Mutating a minibinder against a RimJ/RimL family N-acetyltransferase

The target is a RimJ/RimL family protein N-acetyltransferase from Actinomycetes.

Target sequence: MHDATDSDECDARFMPWPVIEPLVSERVTLEPLSLDHARPMVDVLSDPALHTFTGGEPPTLDTLSTRFAAQIRGPADGSQAWFNWIVRRHDTGALVGFVQATGESQGQDMLAEIAWVIDPAHQHQGFASEATASMIGWLHAQGVTRLTAHIHPEHTVSQRVAHRRGLRPTSSIEDGEVRWESPISSPTRTVTPPGR

Starting binder: METLRKVMREINRNWWFLDKGMEEPAKEALEYVKELLVAVEKSPGGDPEAKERLKEMLEEQKEMIEQYIELLKEEFGEQ

Predicted starting complex, target first:
Amino acid sequence: MHDATDSDECDARFMPWPVIEPLVSERVTLEPLSLDHARPMVDVLSDPALHTFTGGEPPTLDTLSTRFAAQIRGPADGSQAWFNWIVRRHDTGALVGFVQATGESQGQDMLAEIAWVIDPAHQHQGFASEATASMIGWLHAQGVTRLTAHIHPEHTVSQRVAHRRGLRPTSSIEDGEVRWESPISSPTRTVTPPGR
Amino acid sequence: METLRKVMREINRNWWFLDKGMEEPAKEALEYVKELLVAVEKSPGGDPEAKERLKEMLEEQKEMIEQYIELLKEEFGEQ
């Protein structure tokens, strides 16, 4: 069995995606997912409204820690990169949700599927819009040219966030969710968050 | 294959909210990875070190899918 790569040159060939990093914006910081987030995120993820369309039960600490370890590790084959951030608001220090991206390459193009969740206790304050804008800015800086998201047609708040970020709905439906896509020519469409 | 890539993308999203509906797609992806491991093991020729690295990568991917399936079973009632 061969060990890990012998040099930085070999590492670069096997790891084309950037390392996740903290992203600071006006009112929130996107913290790269860590095992230390598991305990406080149990409460955030236990809100029944977050599980309305997915089913399942709120997580226990043990199961959430196991999930976070897997998310941090990500898939080994290098064909995808998993980026997950916990969103912390500056004024109270509270964890308010998460944003994530799944990066893939298609030839020379870098694509990302994005998703976000803000705890209902913190909604309607523009945090989803600010956090997604921060993540998308980072993804663009890393060379991502196309974005997708899958959003339930009844989730109008999420649809407005996606629209503000420049995504538009398509006719594609997967498991009851509409696929939203950025324009093909990867324009930077950062819209002003709603009046906050 | 397309199915495997789609499943892995969905798994990243679904680590946040486990979805019972992912069990069958995840099992299909697992079987595909197992078939790839057999195919790589039996392939003739090629660089032995590249072959070993590919096997290691596929083993890690198989393990992650197995862990995900086990979590779904634990969450949704397999005993």

All structures here are computed, so every effect on binding is a prediction rather than a measurement.

1. Q: Would aspartate in place of Arg53 and alanine in place of Glu75, both in helix 3, make the binder better? A: Probably not; it looks far worse, with no reliable binding pose. Glu75 hydrogen-bonds to the target's Glu57 backbone, which alanine's side chain cannot do. Arg53 has no steady target contact, though reversing its charge might disturb the binder itself. The starting design remains the baseline.

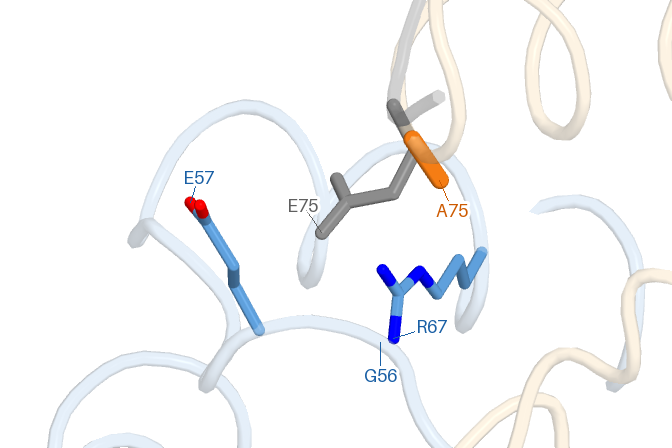
Alanine in place of Glu75, overlaid on the earlier pose near Gly56, Glu57 and Arg67, with the old side chain gray, the new one orange and target residues blue. Each close-up shows one of several predicted models, with close polar atoms joined by dashes; some don't hold up in repeat predictions, and the text doesn't count them.

2. Q: How do histidine in place of Arg9 and phenylalanine in place of Trp15, both in binder helix 1, change binding? A: They boost predicted binding. His9 trades arginine's salt bridge with target Glu104 for hydrogen bonds to Glu104 and Glu113. Phe15 loses tryptophan's contact with target Trp82, but still rests against Arg67, Ala70 and Gln71 and adds a backbone hydrogen bond to Arg67. The smaller side chains may fit more snugly, though neither is tested alone. This mutant becomes the baseline.

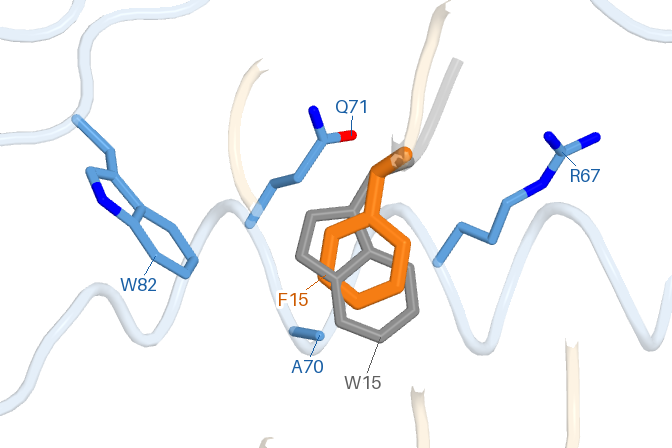
Phenylalanine in place of Trp15, beside target Arg67, Ala70, Gln71 and Trp82.

3. Q: Would alanine in place of Glu60 and leucine in place of Met64, in helix 3, leave the binder binding any differently from the baseline? A: Yes, much more weakly in the model. Glu60 lies against target Ala76, and Met64 against Ala70 and Trp82. Neither replacement keeps a steady contact, perhaps for lack of reach, and binder His9 loses its hold on target Glu104. The baseline stays.

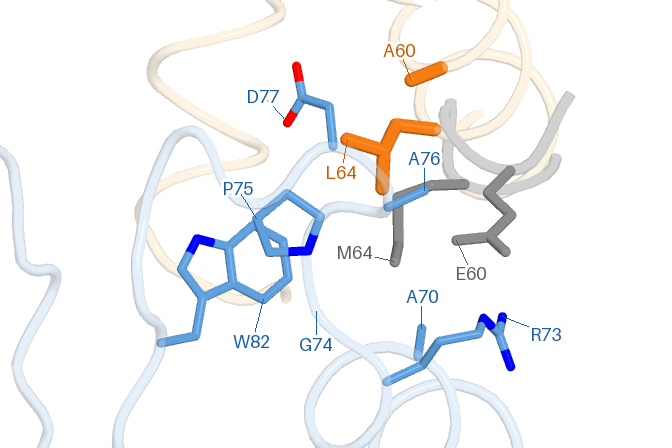
Alanine in place of Glu60 and leucine in place of Met64, near target Ala70, Ala76 and Trp82.

4. Q: Should threonine in place of Arg5 with methionine in place of Ile11, in binder helix 1, count as a gain-of-binding mutant? A: No, the predicted effect is neutral. Arg5 forms a salt bridge with target Asp77 and a hydrogen bond with Ser79, whereas threonine only grazes Gln80. Met11 leans on target Trp82 as isoleucine does. Arginine's bonds may matter little, or methionine may offset their loss. Neither mutation is kept.

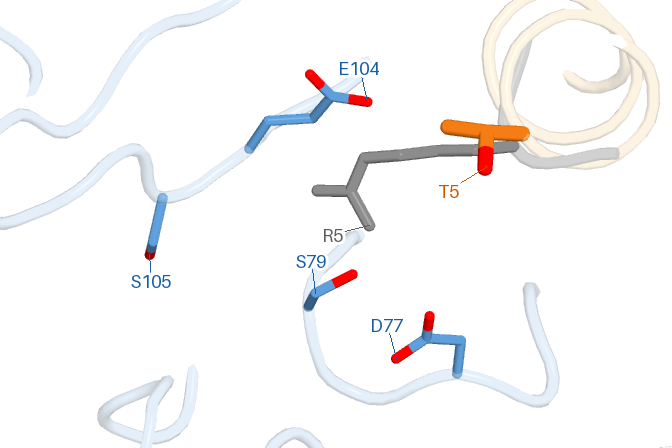
Threonine in place of Arg5, near target Asp77, Ser79 and Glu104.

5. Q: Does the binder bind better with arginine in place of Trp16, ending helix 1, and tyrosine in place of Phe17, in the following loop? A: No, it is predicted to do far worse, and no convincing pose emerges. Trp16 sits among target Met41, Leu45, Phe68, Ile86 and Phe98, and Phe17 against Phe53, Phe98 and Val117. Burying a charge or a hydroxyl in such greasy surroundings is probably costly. The baseline holds.

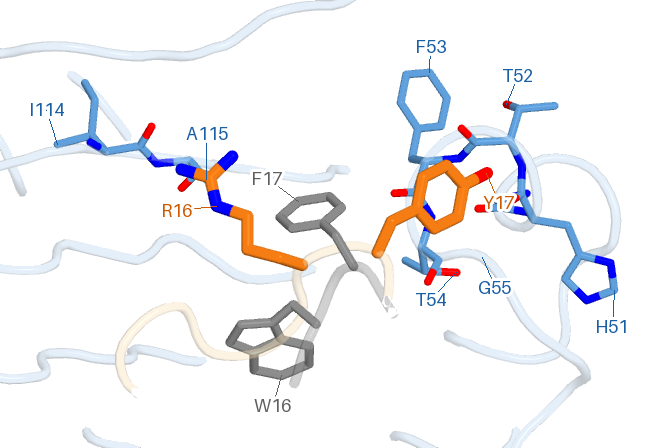
Arginine in place of Trp16 and tyrosine in place of Phe17, overlaid on the earlier pose near target Leu50, Phe53, Thr54 and Ala115.

6. Q: Do arginine in place of Leu54 and valine in place of Met57, in binder helix 3, improve binding, or are they a liability? A: They improve predicted binding. Position 54 makes no steady target contact either way, and Val57 touches target Ala76 and Asp77 just as methionine does. The contacts do not explain the gain. This mutant is the new baseline.

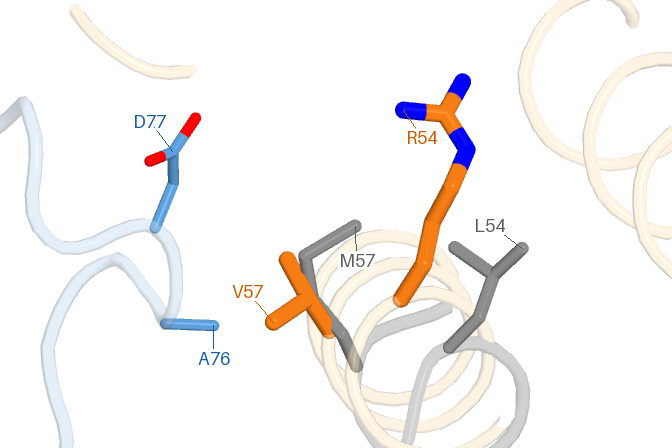
Arginine in place of Leu54 and valine in place of Met57, with target Ala76 and Asp77.

7. Q: Would isoleucine in place of Glu10, in helix 1, and asparagine in place of Leu18, in the loop, make the binder better? A: Probably not; it looks much worse. Ile10 removes a negative charge near target Glu113 and Glu174. Asn18 keeps leucine's backbone hydrogen bond with target Thr54 and bonds further to that backbone. Both look helpful, and apart from binder Trp16 losing target Met41, the contacts offer little explanation. The baseline stays.

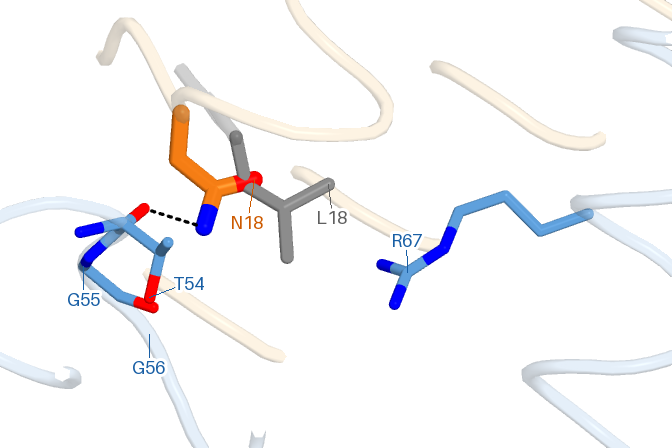
Asparagine in place of Leu18, near target Thr54, Gly56 and Arg67.

8. Q: How do lysine in place of Phe15, in binder helix 1, and histidine in place of Phe17, in the loop, change binding? A: They sharply erode predicted binding. Phe15 covers target Arg67, Ala70 and Gln71, but lysine merely brushes Arg67 and Glu177. His17 gives up target Phe98, Ala115 and Val117, scarcely reaching Thr54. The binder shifts position, suggesting that these polar replacements cannot hold it as the phenyl rings do. Neither is kept.

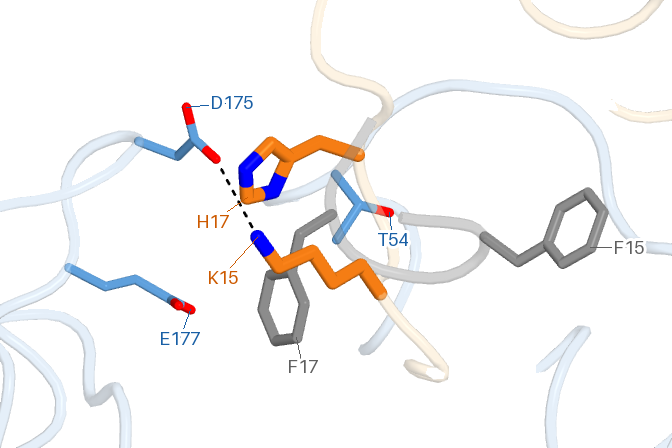
Lysine in place of Phe15 and histidine in place of Phe17, with the old binder overlaid on the new pose near target Thr54, Asp175 and Glu177.

9. Q: Would alanine in place of Glu10, in helix 1, and lysine in place of Glu75, in helix 3, leave the binder binding any differently? A: Yes, it is expected to bind far more weakly. Ala10 removes the like charge near target Glu113 and Glu174, while Lys75, like the glutamate, only skims target Gly56 and Glu57. Binder Trp16 loses target Met41 and Gln100 but gains packing on Asn84. These changes do not clearly account for so large a drop. The baseline holds.

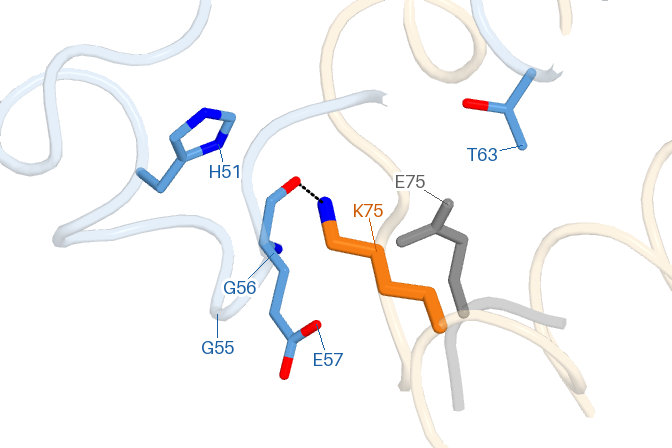
Lysine in place of Glu75, near target His51, Gly56 and Glu57.

10. Q: Should glutamine in place of Phe15, in binder helix 1, with aspartate in place of Glu63, in helix 3, count as a gain-of-binding mutant? A: No, it loses heavily in the prediction. Gln15 keeps target Arg67 and Gln71 but not Ala70, and Asp63 loses glutamate's faint contact with target Arg73. The pose moves, breaking binder hydrogen bonds from His9 to target Glu104 and from Trp16 to target Asn84. Together with mutant 8, this hints that position 15 needs a ring. The baseline stays.

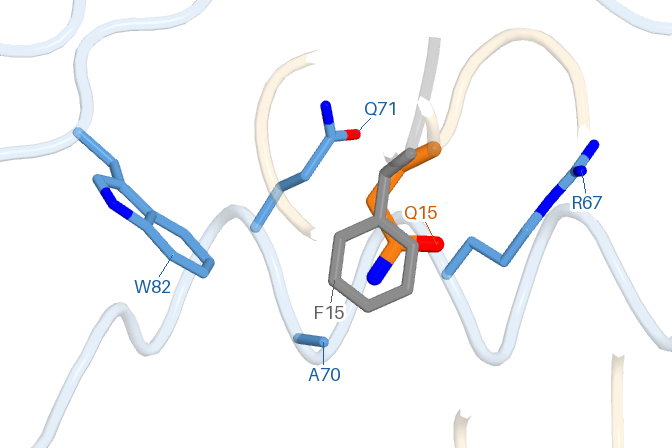
Glutamine in place of Phe15, beside target Arg67, Ala70, Gln71 and Trp82.

11. Q: Does the binder bind better with glutamine in place of Asn12, in helix 1, and valine in place of Leu18, in the loop? A: No, predicted binding is far worse. Gln12 retains asparagine's partners, including hydrogen bonds to target Asn84, Thr102 and the Ala101 backbone, though its extra length may strain the fit. Val18 loses the backbone bond with target Thr54, and binder Trp16 again loses target Met41. Either mutation could be responsible, and neither is kept.

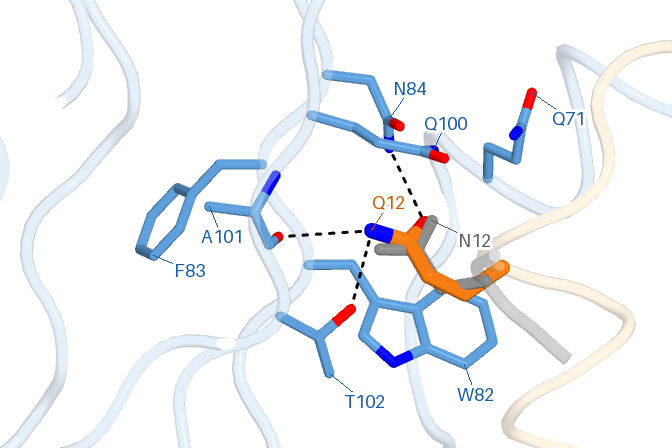
Glutamine in place of Asn12, among target Trp82, Asn84, Gln100, Ala101 and Thr102.

12. Q: Do glutamine in place of Trp16, in binder helix 1, and histidine in place of Met64, in helix 3, improve binding, or are they a liability? A: They are a predicted liability. Of tryptophan's pocket on the target, Gln16 touches only Phe98, and the hydrogen bond to Asn84 goes. His64 keeps target Ala70 and Trp82 and adds hydrogen bonds to Arg73 and the Gly74 backbone, which may soften the loss. The baseline holds.

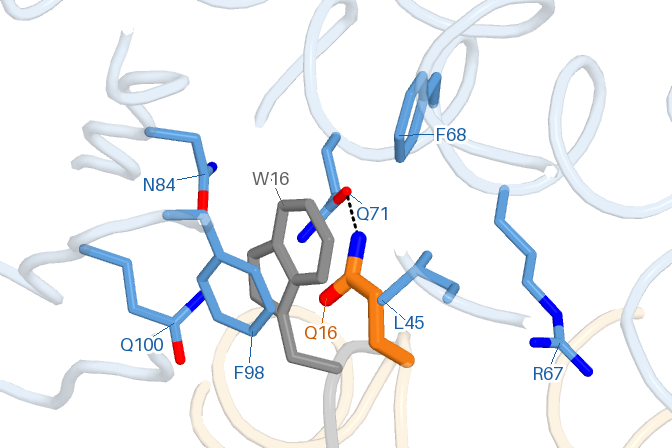
Glutamine in place of Trp16, near target Leu45, Phe68, Asn84 and Phe98.

13. Q: Would serine in place of Asn12 and phenylalanine in place of Trp16, both in helix 1, make the binder better? A: Probably not; it looks far worse, and the model finds no dependable pose. Serine is likely too short to span Asn12's target partners. Phenylalanine is smaller than tryptophan and lacks the ring NH that can bond to target Asn84. The baseline stays.

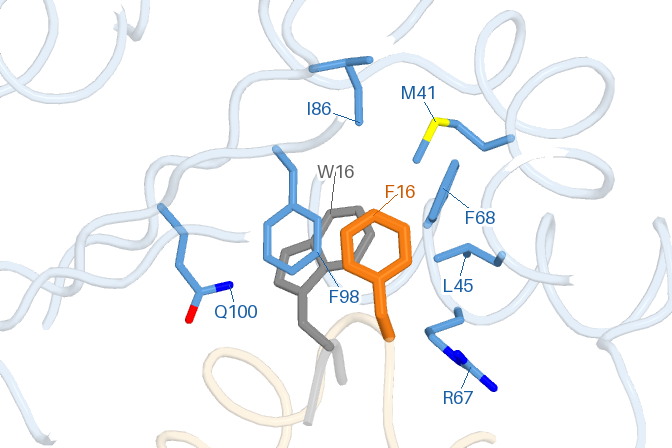
Phenylalanine in place of Trp16, near target Met41, Leu45, Phe68, Ile86 and Phe98.

14. Q: How do methionine in place of Arg5 and glutamate in place of Asn12, in binder helix 1, change binding? A: They severely erode predicted binding, leaving no trustworthy pose. Methionine cannot form the salt bridge that Arg5 now makes with target Glu104. Since mutant 4 tolerates losing Arg5, Glu12 is the likelier cause: it brings a charge and cannot donate hydrogen bonds as asparagine's amide does. Neither is kept.

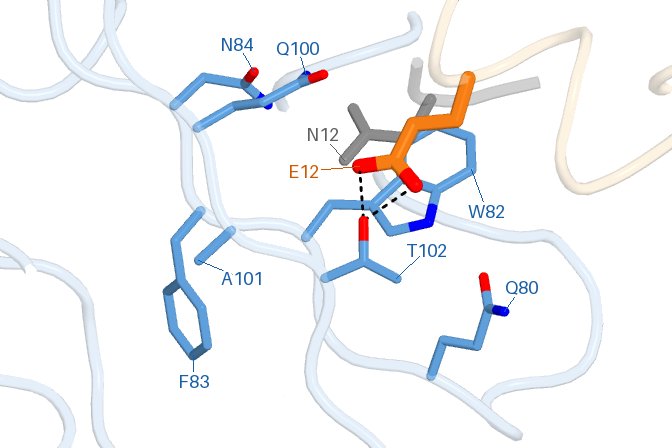
Glutamate in place of Asn12, near target Trp82, Asn84, Gln100 and Thr102.

15. Q: Would methionine in place of Ile11, in helix 1, and glutamate in place of Ala50, in helix 3, leave the binder binding any differently? A: Yes, more strongly in the model. Met11 keeps isoleucine's contact with target Trp82. Ala50 has no steady contact, while Glu50 approaches target Glu9, a like charge, so neither mutation explains the gain directly. A subtle resettling may help: binder Trp16 loses target Gln100 but gains Leu33 and a backbone hydrogen bond to Arg67. Both mutations are kept.

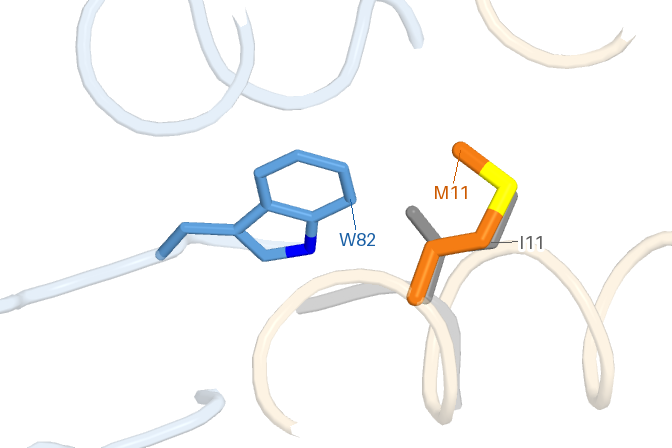
Methionine in place of Ile11, against target Trp82.

The best design combines mutants 2, 6 and 15. It is predicted to bind far better than the start, with a confidently modeled interface.

Final binder: METLRKVMHEMNRNFWFLDKGMEEPAKEALEYVKELLVAVEKSPGGDPEEKERRKEVLEEQKEMIEQYIELLKEEFGEQ

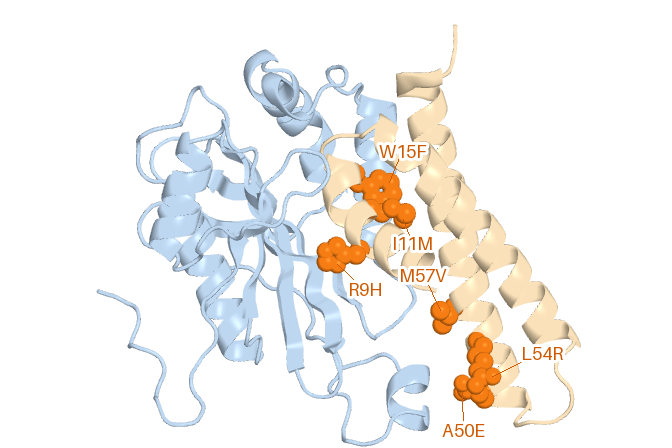
The whole final complex, with the target pale blue, the binder pale orange and side chains that differ from the start as orange spheres.

What does this target want? Because the mutations come in pairs, single-position lessons remain inferences. The predictions favor an interface carried by binder helix 1 and its following loop. Trp16 fills the hydrophobic pocket around target Leu45, Phe68 and Phe98, with Phe17 beside it on Phe98 and Val117. Asn12 supplies a short, neutral amide for target Asn84, Ala101 and Thr102. Binder position 15 suits an aromatic ring against target Arg67 and Ala70, position 9 a hydrogen-bond donor toward target Glu104, and position 11 a nonpolar side chain on target Trp82. Helix 3 adds support through Val57 and Glu60 on target Ala76, and Met64 on target Trp82.

The predictions argue against polar or charged replacements at binder positions 15 to 17, shrinking Trp16, or resizing Asn12. Every mutant altering Glu10, Leu18 or Glu75 also fares much worse, so even a like charge near the target should not be assumed safe to remove.